Target, peptidase S1 from Cyanophyceae: MRSLYGRLSILLLATLSATPVLSQGSNFDKLTLSLGFPQNSGLVAGYTGGSYSLSSIANKDDHGQACIGFGDETPDHIMVLEQDFSNLSVLVNTGGKDTTLVIQGPQGNSNQGNMRCGDDTGSSKDASVEDSSWQAGTYKIWVGSFEAGQQWDYTLTVRE

Starting nanobody: QVQLQESGGGLVQAGGSLRLSCAASGRIGIILAVGWFRQAPGKEREFVAAILRIGGITYDADSVKGRFAISRDNAKNTVYLQMNSLKPEDTAVYYCAASRTTSDVDSPSVYAYWGQGTQVTVSS

Predicted starting complex, target first:
């Protein structure tokens, strides 16, 4: 991957995604987090868009909250947790646009893994998920919009 | 979705100064860091400086510390590289790059968007 930042390889990586067998399974950058990770490691950016119903991933999360909104079928971010975390918050910030959040994982034992869904943060329409007991492993994250096709820039922040 | 345009390169005598500009357009709201890299003929691309969107934190390579300064004008969506006390070894193509992350900003691999480069030539 680092050999690709030369003159010729940038065009392909600039459209999405960045390793070979390094091809990303996400639209934007991934997160790899260990306990006590620095704030920079928990921050990425992307934008919403698409008409894929996120309810197709799951109707409800493990706590019974509906999984809603529209995005791309491909996850927007991959989050790798290198250890178990007792608590994590995943926060979308758009300045209050009506976003949704779907997190699936960890993958590992087989099928779909656990589901966590969010659509608001208090009085803000920025989506968030806060939960306890995050097992080590790989998670897929979709950042959606409440209405299909809305393209809003966001930051995504993961905090312990 | 992000376009970067460098300007301000040229020919300068040793000891002189230049200011490079990197203008960003398109989906600029996803840019969390802007960096400058340079590549001399026959050499690998090397990190020069970076600036984070949040906090205005800057990073400089040891080879340019004290001589180059990176800054940002948010109203113009433009990042600058002020280059002072230029040396012949600063001769290179300078590239502006933008990242959707704030980690490892001295690594070219974290930058998804690149400008076309601008030539800086420092004569002795």
């Amino acid at each position: 991957m680092r050999s690709l930042y030369g003159r010729l390889s940038i065009l392909l990586l600039a459209t999405l995604s960045a390793t070979p067998v390094l091809s990303q399974g996400s639209n934007f950058d991934k997160l790899t987090l260990s306990l006590g990770f620095p704030q920079n490691s928990g921050l990425v950016a992307g934008y919403t868009g698409g008409s894929y119903s996120l309810s197709s991933i799951a109707n409800k999360d493990d706590h019974g909250q509906a999984c809603i909104g529209f995005g791309d079928e491909t996850p927007d971010h991959i989050m790798v947790l290198e250890q178990d975390f007792s608590n994590l918050s995943v926060l979308v910030n758009t300045g209050g646009k009506d976003t949704t959040l779907v997190i699936q994982g960890p993958q590992g034992n087989s099928n779909q893994g656990n589901m966590r869904c969010g659509d608001d943060t208090g009085s803000s329409k920025d989506a968030s998920v806060e939960d306890s007991s995050w097992q080590a492993g790989t998670y897929k994250i979709w950042v959606g919009s409440f209405e299909a096709g809305q393209q809003w820039d966001y930051t995504l922040t993961v905090r312990e | 979705q992000v376009q970067l345009q460098e300007s301000g390169g040229g020919l300068v005598q040793a000891g002189g100064s230049l200011r490079l500009s990197c203008a960003a357009s398109g989906r600029i709201g996803i840019i969390l860091a802007v960096g400058w890299f340079r590549q001399a003929p026959g050499k690998e691309r090397e990190f020069v400086a970076a600036i984070l969107r949040i906090g205005g934190i800057t990073y400089d390579a040891d080879s340019v510390k004290g001589r180059f300064a990176i800054s940002r004008d948010n109203a113009k969506n433009t990042v600058y590289l002020q280059m002072n006390s230029l040396k012949p070894e600063d001769t290179a193509v300078y590239y502006c790059a933008a990242s959707r992350t704030t980690s490892d900003v001295d690594s070219p691999s974290v930058y998804a968007y690149w400008g076309q480069g601008t030539q800086v030539t420092v004569s002795s």

The site on the target comprises strand residues L43 to Y47, D153 and T155, helical N40 and S41, and loop residues F28, D29, Q151 and W152. The binder meets it mainly through its CDR1 and CDR3 loops. Numbering is sequential along each chain, not by an antibody scheme. All structures and binding outcomes here are computed predictions, not measurements.

## Trial 1: I30S

In CDR1, binder I30 rests against target G46, Y47 and D153. What does I to S at position 30 do?

Result: The predicted effect is strongly negative, and no reliable binding pose emerges. Serine is probably too small and polar to cover this patch.

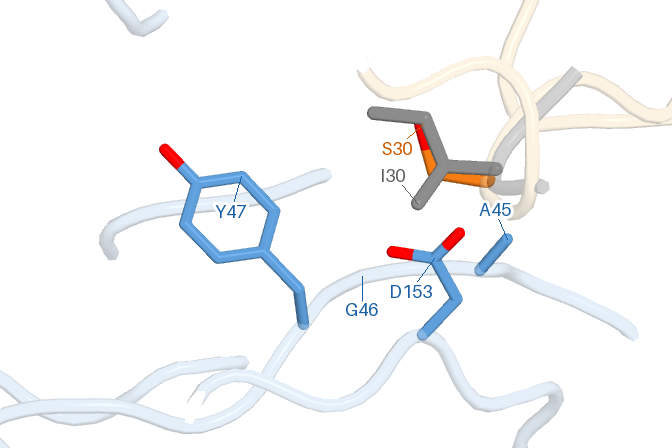
I30S laid onto the earlier pose, with the old side chain gray, the new one orange and target A45, G46, Y47 and D153 blue. In every panel, a dashed line is a polar contact in that particular model; only those that persist from model to model count as bonds in the text.

## Trial 2: R100T

Binder R100, in CDR3, contacts target F28, D29 and A45, forming a salt bridge with D29 and a backbone-to-backbone hydrogen bond with A45. How does R to T at position 100 fare?

Result: The modelled interface deteriorates sharply, leaving the binder's placement uncertain. Short, neutral threonine cannot form the salt bridge, a likely cause.

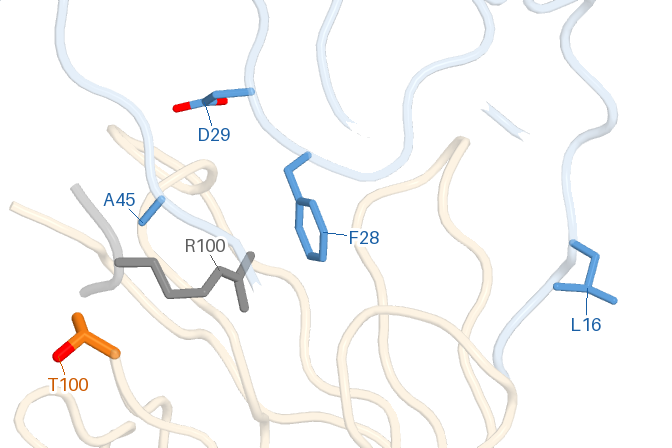
R100T with target F28, D29 and A45.

## Trial 3: G29N

In CDR1, binder G29 only grazes target D153. What follows from G to N at position 29?

Result: The variant is a far poorer predicted binder, with no dependable pose. The loop may need glycine's flexibility or lack room for a side chain.

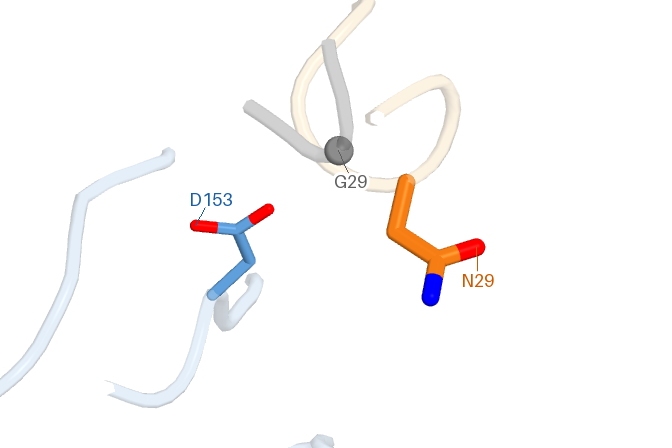
G29N beside target D153.

## Trial 4: R53M

Binder R53, in CDR2, makes marginal contact with target T155. What about R to M at position 53?

Result: The change is predicted to improve binding and enters the working design. The pose shifts, and M53 has no consistent contact with the target, so its contacts do not explain the gain.

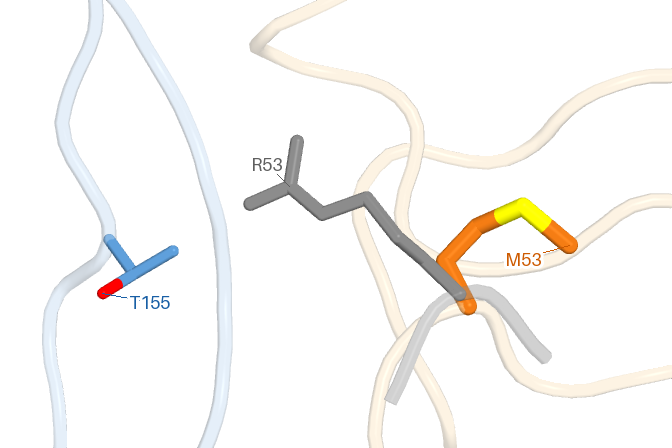
R53M with target T155.

## Trial 5: R27M

In CDR1, binder R27 lies against target Y47, forms a salt bridge with D153 and hydrogen bonds to Q151. What comes of R to M at position 27?

Result: The predicted effect is strongly negative, and the complex cannot be modelled confidently. Methionine is long but uncharged, suggesting that length alone is insufficient.

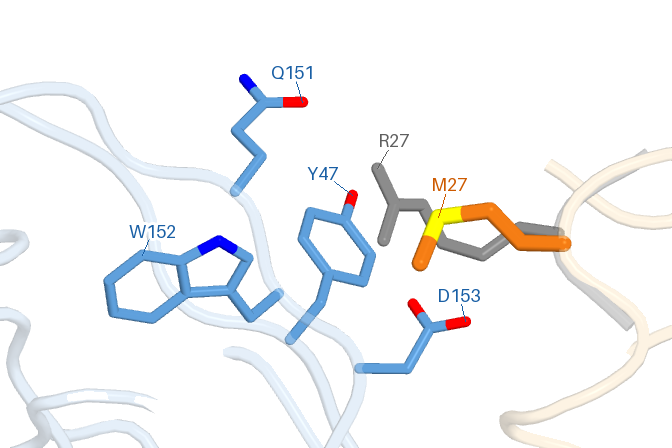
R27M overlaid on the earlier pose, with target Y47, Q151 and D153.

## Trial 6: R27S

The working design retains R27 against target Y47, Q151 and D153. How does R to S at position 27 compare?

Result: It is predicted to impair binding severely and yields no trustworthy pose. Serine can hydrogen bond, but it is neutral and probably too short to reach these partners.

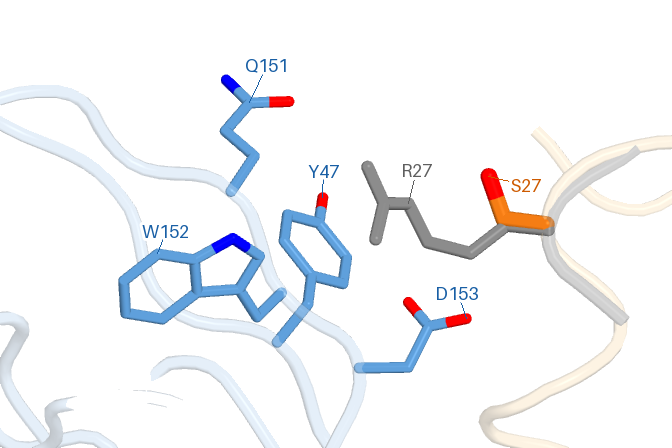
R27S overlaid on the earlier pose, with target Y47, Q151 and D153.

## Trial 7: L32M

Binder L32, in CDR1, sits on the target strand at L43, V44 and A45. What does L to M at position 32 bring?

Result: This is a poorer predicted binder, so leucine stays. In a shifted pose, M32 keeps target L43 and A45, loses V44 and reaches T155. Branched leucine may fit this nonpolar stretch more snugly than flexible methionine.

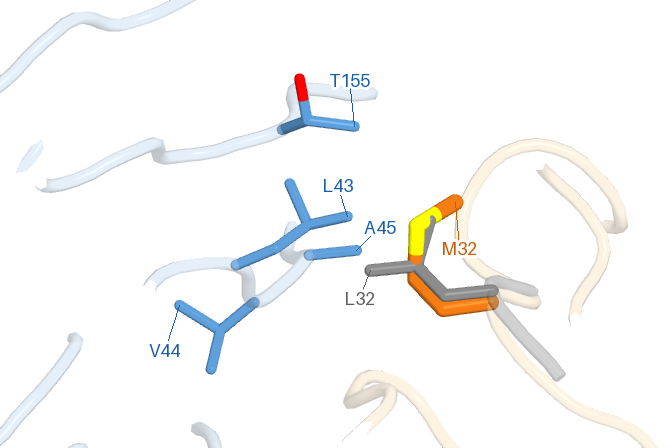
L32M with target L43, V44, A45 and T155.

## Trial 8: G29H

With binder G29 just brushing target D153, what is the effect of G to H at position 29?

Result: The modelled interface deteriorates greatly, and no clear pose remains. Like asparagine, histidine may crowd the target or distort the loop.

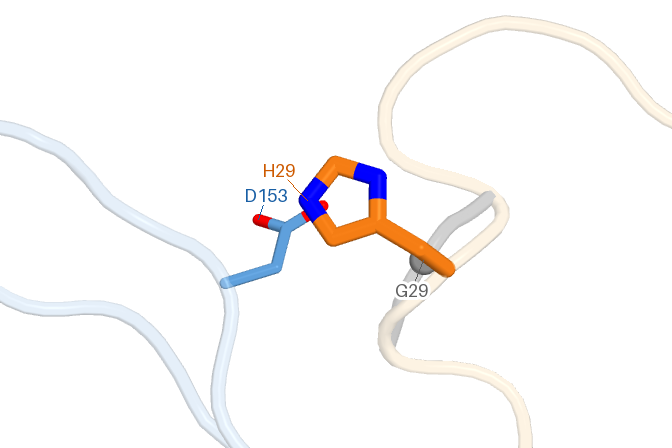
G29H overlaid on the earlier pose, with target D153.

## Trial 9: G29F

How does G to F at position 29 turn out, placing a nonpolar ring where the binder's glycine skims target D153?

Result: The predicted effect is again strongly negative, with the pose unresolved. Polar and nonpolar replacements fare alike, which points to size or backbone shape as the constraint.

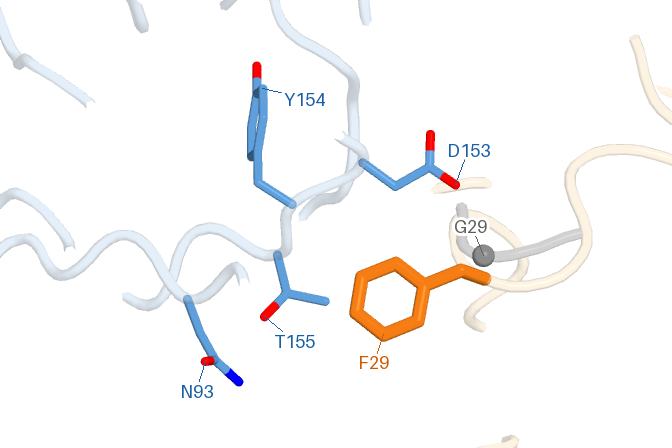
G29F with target N93, D153, Y154 and T155.

## Trial 10: I30S

Binder I30 still covers target G46, Y47 and D153. What does I to S at position 30 do now that M53 is present?

Result: Once more it gives a far poorer predicted binder that cannot be placed reliably. Isoleucine's packing appears necessary in both backgrounds.

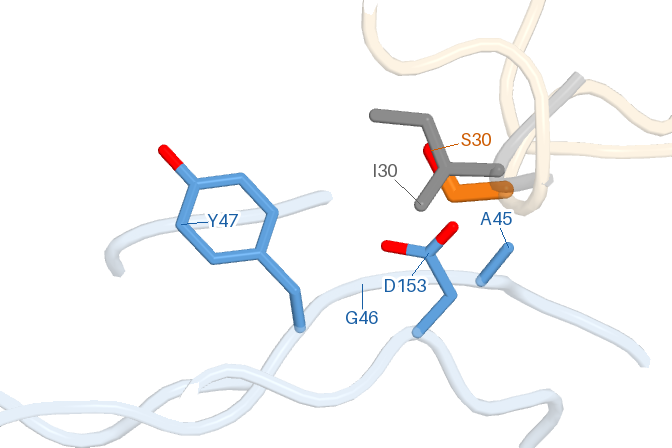
I30S overlaid on the earlier pose, with target G46, Y47 and D153.

## Trial 11: R27Y

Binder R27 meets target Y47 as well as polar Q151 and D153. What happens with R to Y at position 27?

Result: Tyrosine is predicted to impair binding greatly, and the pose is uncertain. All three replacements lack positive charge, suggesting that the salt bridge to target D153 matters.

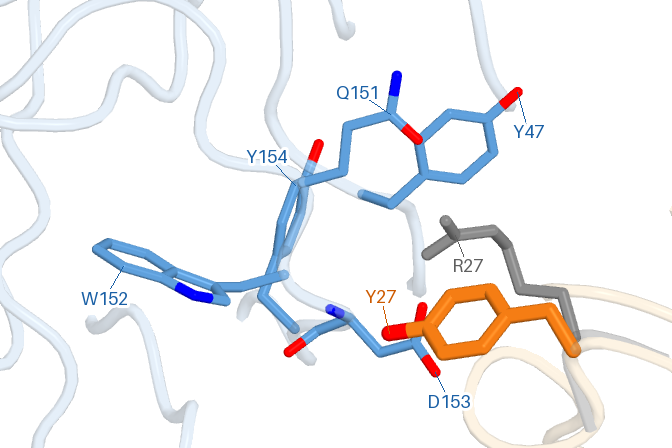
R27Y overlaid on the earlier pose, with target Y47, Q151 and D153.

## Trial 12: R100F

Binder R100 touches target F28 and A45 while pairing with D29. What follows from R to F at position 100?

Result: The modelled interface deteriorates severely, with no convincing pose. Phenylalanine offers more bulk than threonine, but bulk apparently cannot replace arginine's charge and reach.

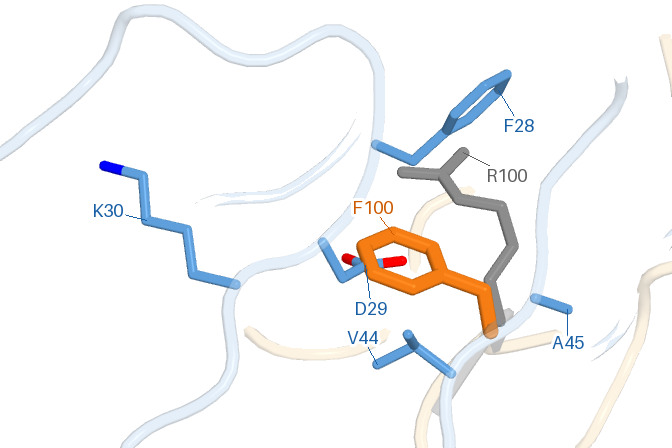
R100F overlaid on the earlier pose, with target F28, D29 and A45.

## Trial 13: L32Q

Given that binder L32 lies along target L43, V44 and A45, how does L to Q at position 32 fare?

Result: The variant is a much poorer predicted binder and lacks a reliable pose. A polar amide probably suits this hydrophobic surface badly, consistent with the milder loss for methionine.

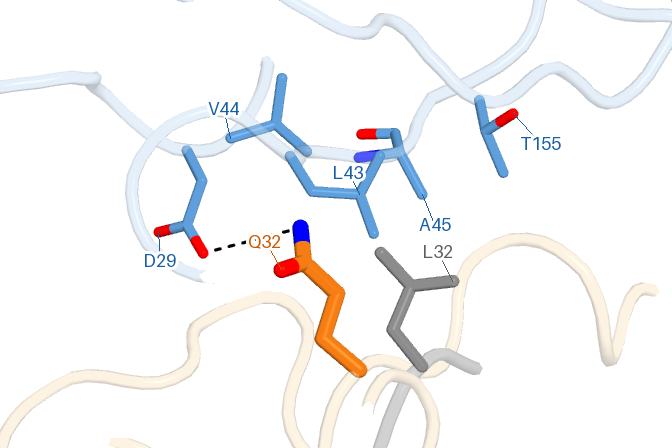
L32Q with target L43, V44 and A45.

## Trial 14: T102D

In CDR3, binder T102 rests on target N40 and hydrogen bonds to it through both backbone and side chain. What does T to D at position 102 do?

Result: Predicted binding is essentially unchanged, and the working design keeps threonine. D102 retains only the hydrogen bond from its backbone, while binder S103 gains packing against target N40, perhaps offsetting the loss.

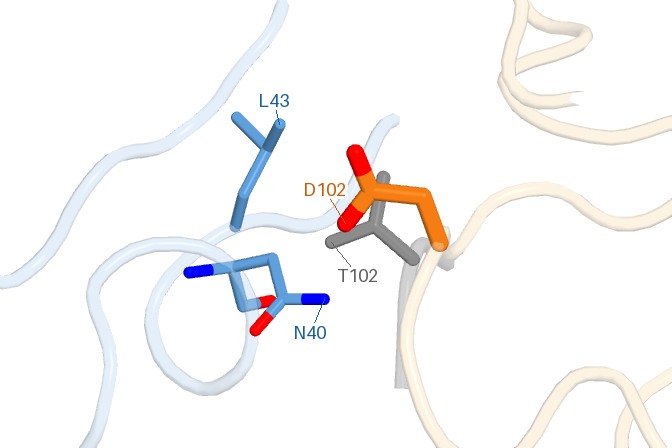
T102D with target N40 and L43.

## Trial 15: T102A

Binder T102 still packs against and hydrogen bonds to target N40. What comes of T to A at position 102?

Result: The modelled interface improves, and the change is carried forward. A102 touches target N40 without the hydrogen bonds, and binder framework residue Q1 picks up contact with target Y47. Those bonds seem dispensable, and a smaller side chain may let the binder settle better.

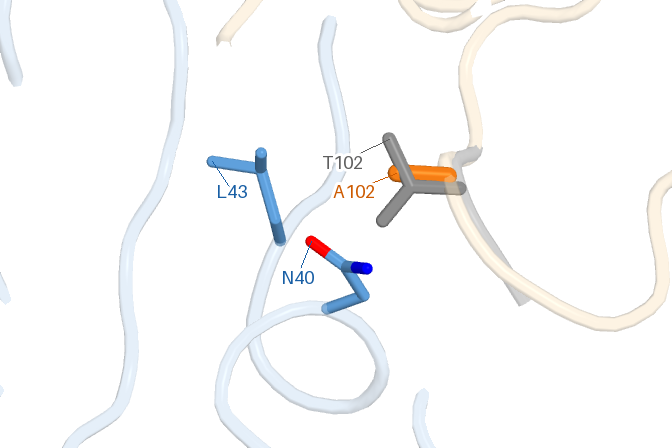
T102A with target N40 and L43.

## The overall design

The best design combines R to M at position 53 with T to A at position 102. It is a far better predicted binder than the start, with a confidently modelled interface.

Final sequence: QVQLQESGGGLVQAGGSLRLSCAASGRIGIILAVGWFRQAPGKEREFVAAILMIGGITYDADSVKGRFAISRDNAKNTVYLQMNSLKPEDTAVYYCAASRTASDVDSPSVYAYWGQGTQVTVSS

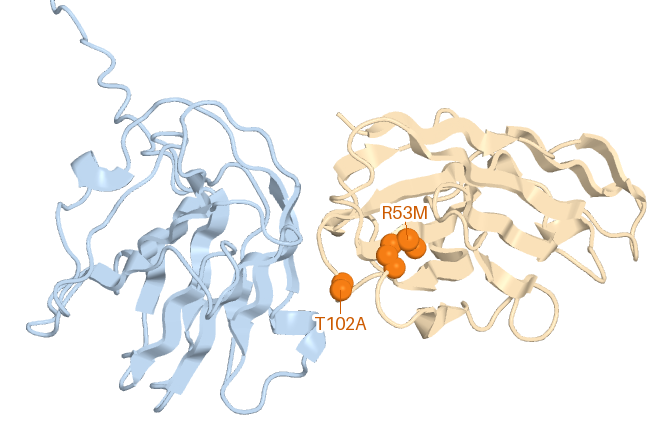
The final complex, with the target pale blue, the binder pale orange and the changed side chains M53 and A102 as orange spheres.

## What does this target want from a binder?

The predictions favor two binder arginines paired with target aspartates: R27 with D153 and R100 with D29. They also favor branched hydrophobic side chains on the target strand, with binder I30 over G46 and Y47 and binder L32 over L43 to A45. At the margins, they prefer small alanine at binder position 102, against target N40, and methionine over arginine at 53, although it makes no steady contact.

They argue against neutral replacements for the binder's arginines at 27 and 100, polar side chains at 30 or 32, even the conservative swap to methionine at 32, and added bulk in place of glycine at 29.